Mutating a minibinder against an Imm33 domain-containing protein

The target was a bacterial immunity protein, an Imm33 domain-containing protein.

Target sequence: MAKKFRLKAEDIKPLATGRGACFATDMITCNGKLVGFMYREAPDGPEDSGWRFMAGLEDQDYMDDPANHDVYDVNTIANYDPSIVPLLDEPEGSVFERTPGTKNFRPVTDWAPPED

Starting binder sequence: QRRYADLSSGDLDAMFAALRAARRELRQRKAAGIDDDETAEVRRFVREARGAIRIYMILKARGDEEGIEELRRRYQ

Predicted structure:
Amino acid sequence: MAKKFRLKAEDIKPLATGRGACFATDMITCNGKLVGFMYREAPDGPEDSGWRFMAGLEDQDYMDDPANHDVYDVNTIANYDPSIVPLLDEPEGSVFERTPGTKNFRPVTDWAPPED
Amino acid sequence: QRRYADLSSGDLDAMFAALRAARRELRQRKAAGIDDDETAEVRRFVREARGAIRIYMILKARGDEEGIEELRRRYQ
């Protein structure tokens, strides 16, 4: 079934253009949640920035279902949540978690992306 | 009993379902303390399926139909 995105393509502004593609969960693009957790891993293919964005509210069953994810231009996710923009140049291996109720993120250590 | 759909099917819905099921299986095995040869095979399948699905999504977003067809042939 077609996803019901909260932003229209015509309303996307150039906040973080030229940064390639990323993956994000539907909680951000369809359910109105801000990015709560973001990390950068090795790119999975051409033009993949390596960035992965989630609301931080997803349980493991939600995260395990590929249908709950999609590919976007990084600029698109920046339009859903501009607070990520200052972090987008951070290198592969970076992990950030939002301080709840704020626009600020803190680095996360001792966490690695699931291999699987 | 077959636990996973074959990636070679080329059917995206089947691949999504298989990946979801395989990830659930890995969690169950981890919770049970099981890390045998069968668990290693499930883990390998998950890694390969995840990679294929992510590449497919990027190719689809770009409209790269030749890349998609090549990917499908690889997994038939």

All structures and binding outcomes described here were predicted by computation, and none was measured.

In trial 1, the binder bearing L19K/R24E/V46I/R50K was predicted to engage the target more tightly than the starting design did, and it became the running best. On helix 2, position 19 gave up its contact with target P66, and position 24 stopped grazing target D61 and D64. On helix 3, the larger I46 reached target E115 as well as D116, and K50 kept arginine's salt bridge to target E41. The pose shifted: binder L12 met target P66 and binder F16 gained target D64 and D65, while binder R20 lost target D65 and binder R23 lost a hydrogen bond to the target D64 backbone. No single mutation could be credited.

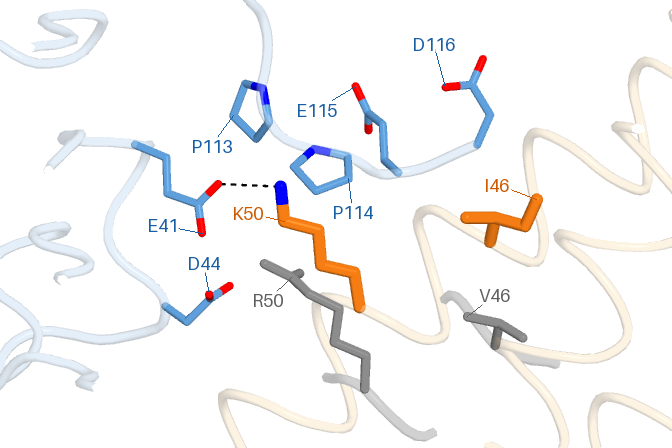
R50K and V46I near target E41, D44 and P113 to D116, with old side chains gray, new ones orange and target residues blue. These views use one predicted model apiece and draw its polar contacts as dashes; a bond that most other predictions lack is treated as absent in the text.

For trial 2, the L12Y variant was built from the running best and was predicted to be a far weaker binder. Leucine on helix 2 had rested against target P66, whereas the tyrosine variant could not be placed reliably. The larger, more polar ring may not have fitted beside the proline.

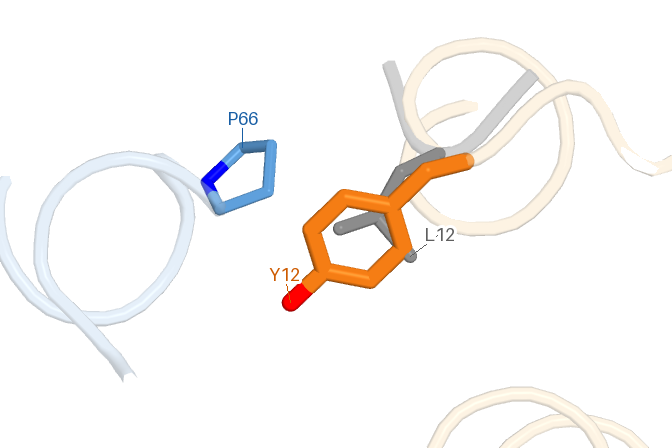
L12Y beside target P66.

In trial 3, predicted binding with S8A/A14L/I55T improved, and all three mutations were kept. Positions 8 on helix 1 and 14 on helix 2 had no lasting target contact before or after. On helix 3, I55 had pressed against target D44, which T55 only brushed. Withdrawing a hydrophobic group from a carboxylate may have helped, as may alanine's helix preference, but these effects were not separated.

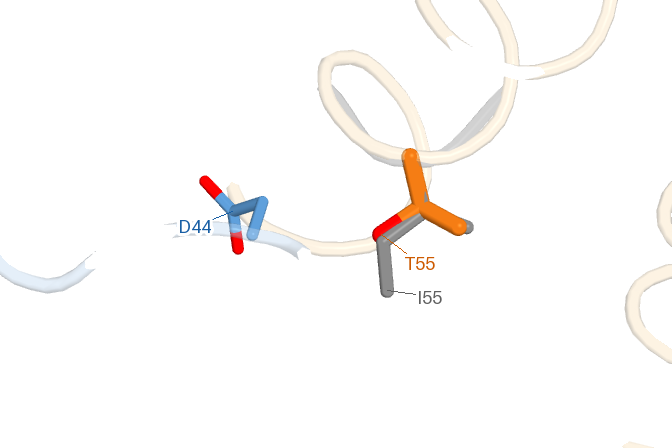
I55T beside target D44.

Swapped into the running best in trial 4, K30Y did not appreciably alter modelled binding and was dropped. Neither side chain at this helix 2 position held on to the target. Binder K19 gained contacts with target D116, including a backbone hydrogen bond, and binder R23 met target Q60, without net benefit.

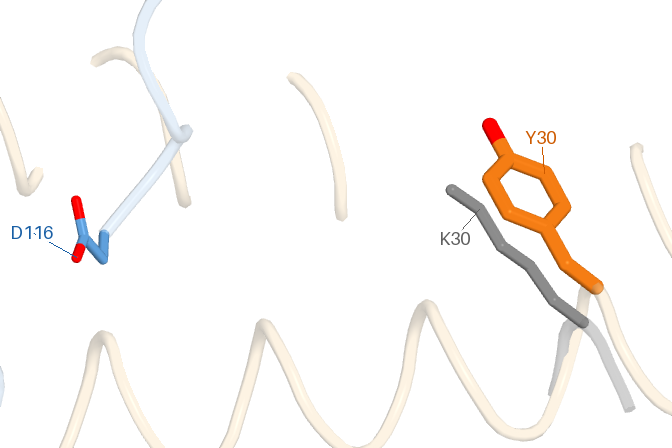
K30Y with target D116.

What F16K did in trial 5 was sharply reduce predicted binding. The helix 2 phenylalanine had lain against target D64, D65, P66 and H69, and with lysine no dependable pose emerged. A positive charge might seem suited to the aspartates, but this patch apparently needed a broad nonpolar face.

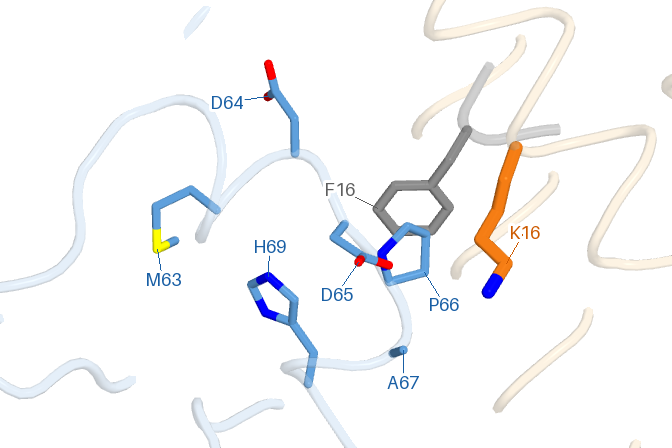
F16K among target M63 to A67 and H69.

In trial 6, Q1N/D11N/R29L was computed to be roughly affinity-neutral and was not kept. Loop positions 1 and 11 and helix 2 position 29 made no stable target contact in either form. Binder I46 lost target D116 at no evident cost.

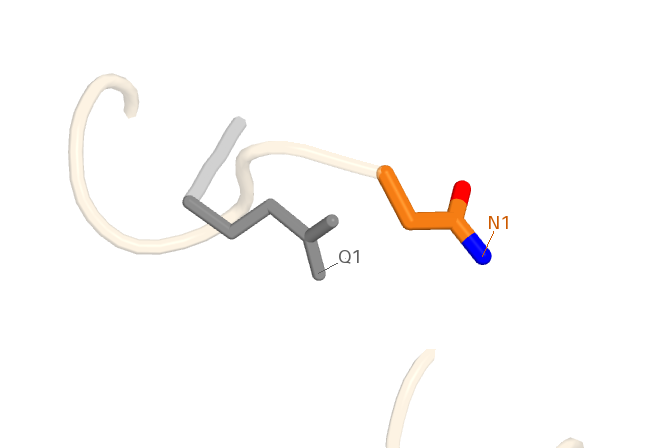
Q1N, with the old binder laid onto the new pose and no target residue near enough to draw.

In trial 7, the binder bearing L12A/F16M/K50R/T55W was predicted to engage the target far less tightly than the running best did, and its placement was uncertain. The mutations shrank both helix 2 side chains that had covered target P66, changed the partner of target E41 and put a bulky ring at the position beside target D44. Poorer packing on the proline was a plausible cause, though it was not isolated.

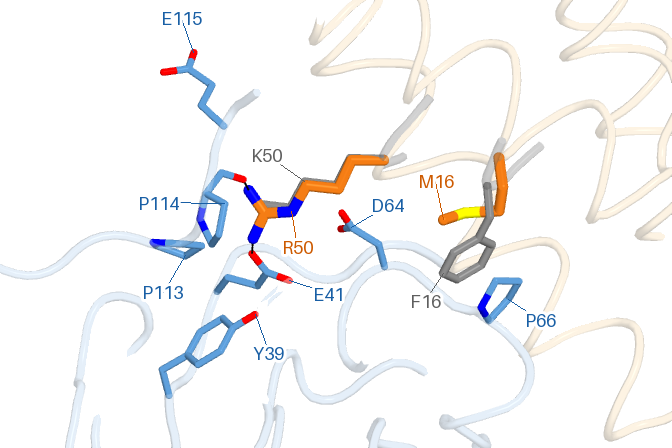
K50R and F16M with target Y39, E41, D64, P66 and P113 to E115.

The F16W/L26K variant of trial 8, built from the running best, was a much weaker binder in the prediction, with no trustworthy pose. Tryptophan remained aromatic but may have been too large for the patch around target P66. Binder L26, also on helix 2, had touched target D116, so its replacement could have contributed too.

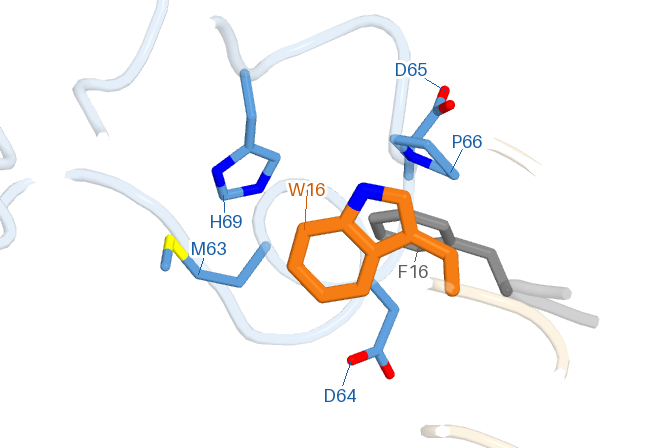
F16W among target M63 to P66 and H69.

In trial 9, computed binding with G10L improved, and the mutation was carried forward. Neither residue at this loop position made a persistent target contact, so the contacts did not explain the gain. Replacing a flexible glycine may have steadied the loop leading into helix 2.

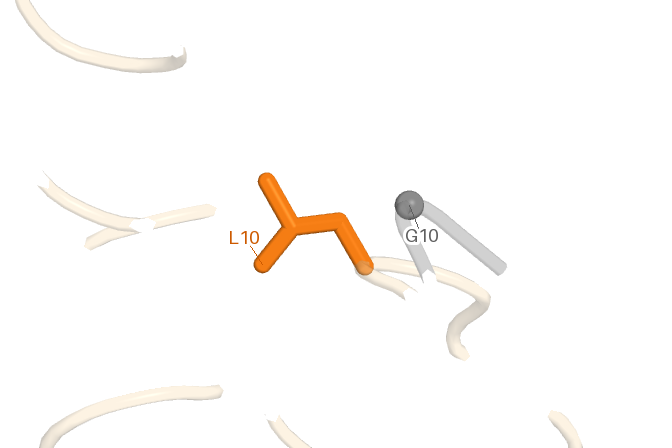
G10L, with no target residue close enough to draw.

Introduced in trial 10, A21D/I34A boosted predicted binding and joined the running best. Position 21 on helix 2 and loop position 34 had no regular target partner before or after, and binder R20 lost a hydrogen bond to the target D64 backbone. Again the contacts offered no explanation.

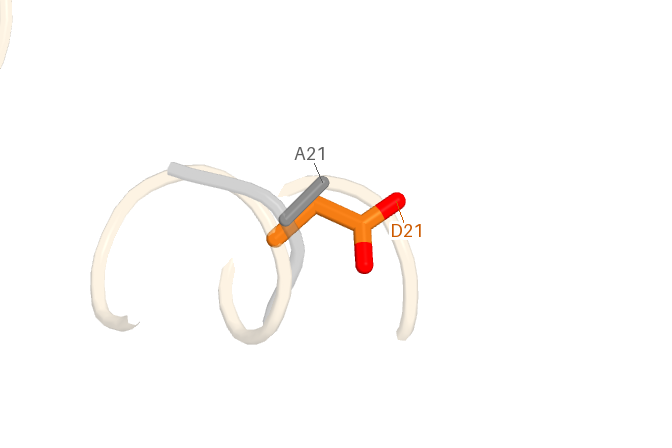
A21D, with no target residue within drawing range.

The effect of R23N/K50R in trial 11 was to reduce modelled binding. On helix 2, R23 had touched target Q60 and formed a salt bridge with target D64, while the short, neutral N23 met target E115 instead. K50 had paired with target E41 and touched D116, while R50 formed salt bridges with target E41, E115 and D116. These added bridges perhaps failed to compensate for losing binder R23, although R50 itself could have been unfavorable.

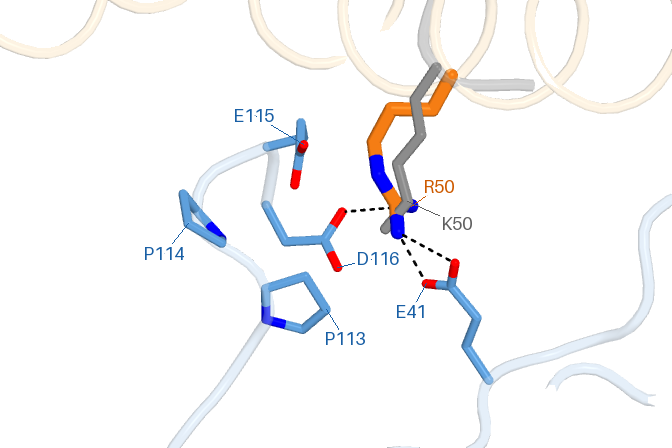
K50R near target E41 and P113 to D116.

In trial 12, R54P was predicted to be a strongly affinity-reducing change. This helix 3 arginine had lain against target F23, D44 and R52, despite the last one's like charge, with a hydrogen bond to target Y39 and a salt bridge to target E41. Proline retained only the packing against F23 and D44 and, lacking a backbone NH, probably disturbed the helix. Binder R23 and A61 also lost target Q60 and V71, respectively.

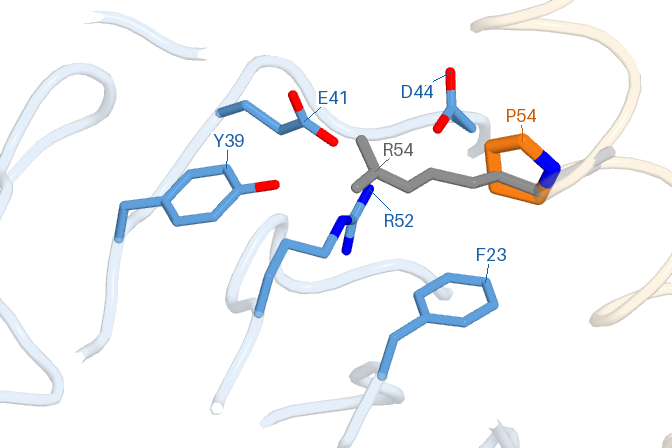
R54P among target F23, Y39, E41, D44 and R52.

In trial 13, the binder bearing R54M/I58A/R62M was expected to hold the target far less tightly than the running best did. All three sites lay on helix 3. M54 preserved arginine's packing but not its polar bonds to target Y39 and E41. I58 had contacted target F23, D48 and V71, whereas A58 scarcely reached V71. M62 lost arginine's salt bridge to target E47, and binder R23 left target Q60. Both charge pairing and hydrophobic contact diminished, and either could have mattered.

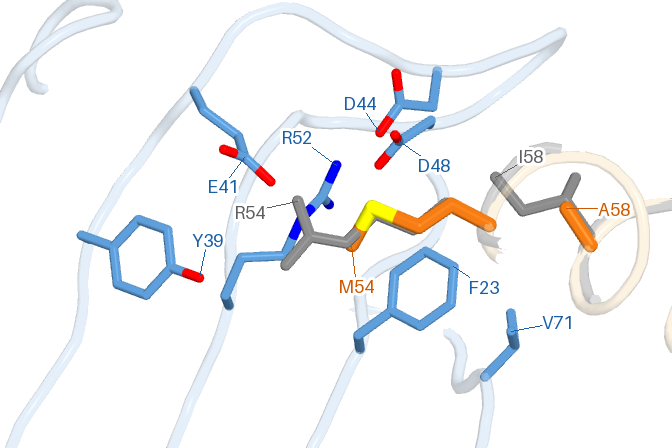
R54M and I58A with target F23, Y39, E41, D44, D48, R52 and V71.

For trial 14, K19Q/R23K/I58T was built from the running best and was modelled as a far weaker binder. Q19 lost lysine's contact with target D116. K23, though still positive, gave up target Q60 and D64 and merely skimmed target P114. The smaller, polar T58 hardly met target F23 and V71. A new salt bridge from binder R54 to target D44 did not rescue the variant. As in trial 13, lost bulk at position 58 was one suspect among several.

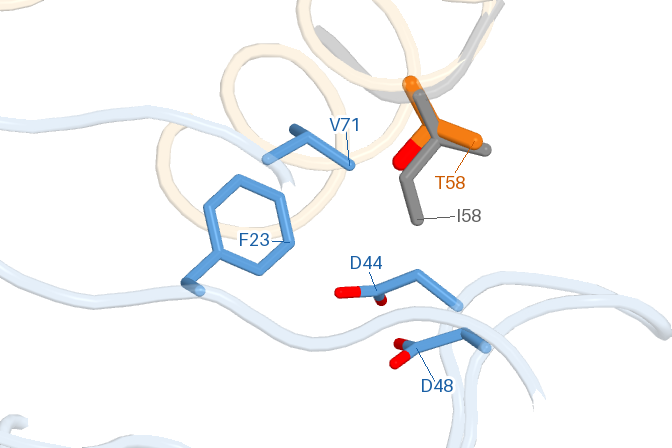
I58T near target F23, D44, D48 and V71.

In trial 15, predicted binding with I46N held about level, and isoleucine stayed. Both side chains touched target E115 from helix 3, suggesting that this contact did not require a hydrophobic residue.

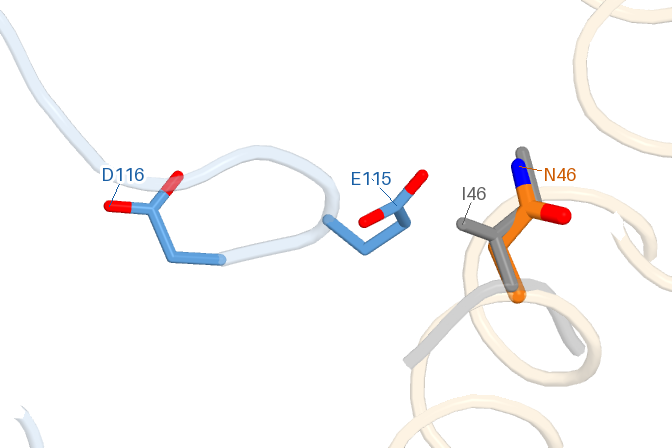
I46N beside target E115 and D116.

Swapped into the running best in trial 16, Q1N/D11N/K19R left computed binding about the same and was not adopted. The loop positions still had no steady partners. R19 lacked lysine's contact with target D116, and binder R23 lost target Q60, so both contacts appeared dispensable.

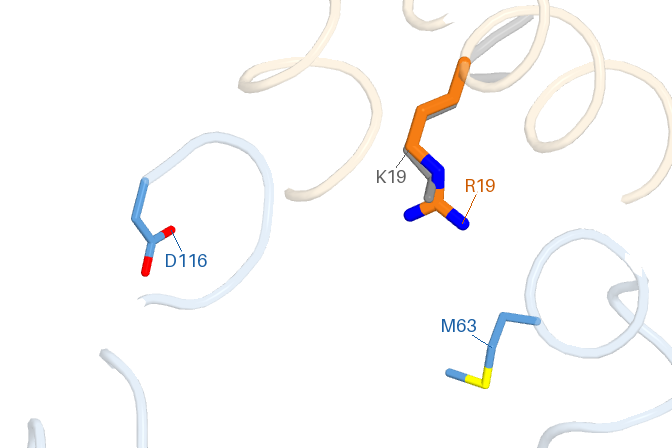
K19R with target M63 and D116.

The best design overall came from trial 10. It carried S8A/G10L/A14L/L19K/A21D/R24E/I34A/V46I/R50K/I55T and was predicted to bind far better than the start, with a confidently modelled interface.

Final binder sequence: QRRYADLASLDLDLMFAAKRDAREELRQRKAAGADDDETAEVRRFIREAKGAIRTYMILKARGDEEGIEELRRRYQ

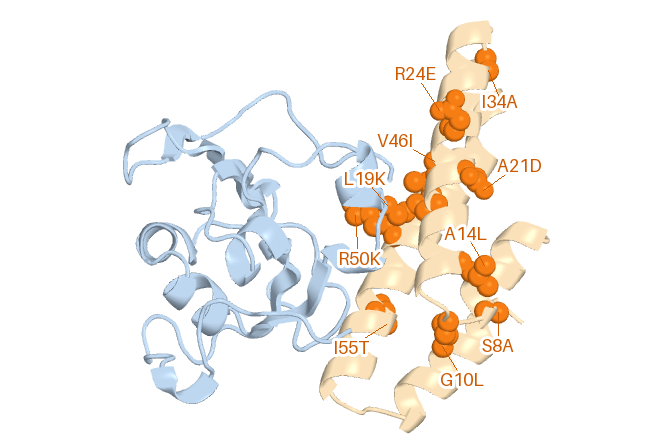
The whole final complex, with the target pale blue, the binder pale orange and side chains that differ from the start as orange spheres.

The predictions favored a binder that covered two nonpolar patches and met the surrounding acids with basic side chains. On helix 2, this meant L12 and F16 over target P66, with binder R23 pairing with target D64. On helix 3, it meant hydrophobic M57 and I58 over target F23 and V71, binder R54 bonding to target Y39 and E41, and binder K50 and R62 pairing with target E41 and E47. Single mutations supported the importance of binder L12, F16 and R54, while the other assignments rested on contacts or combined mutations.

Binder position 46 tolerated asparagine, position 19 tolerated arginine, and leucine was preferred to glycine at position 10, outside the interface. The predictions argued against tyrosine at binder position 12, lysine at 16 and proline at 54, and against combinations that replaced F16, R23 or R54 or shrank I58, even where new salt bridges formed.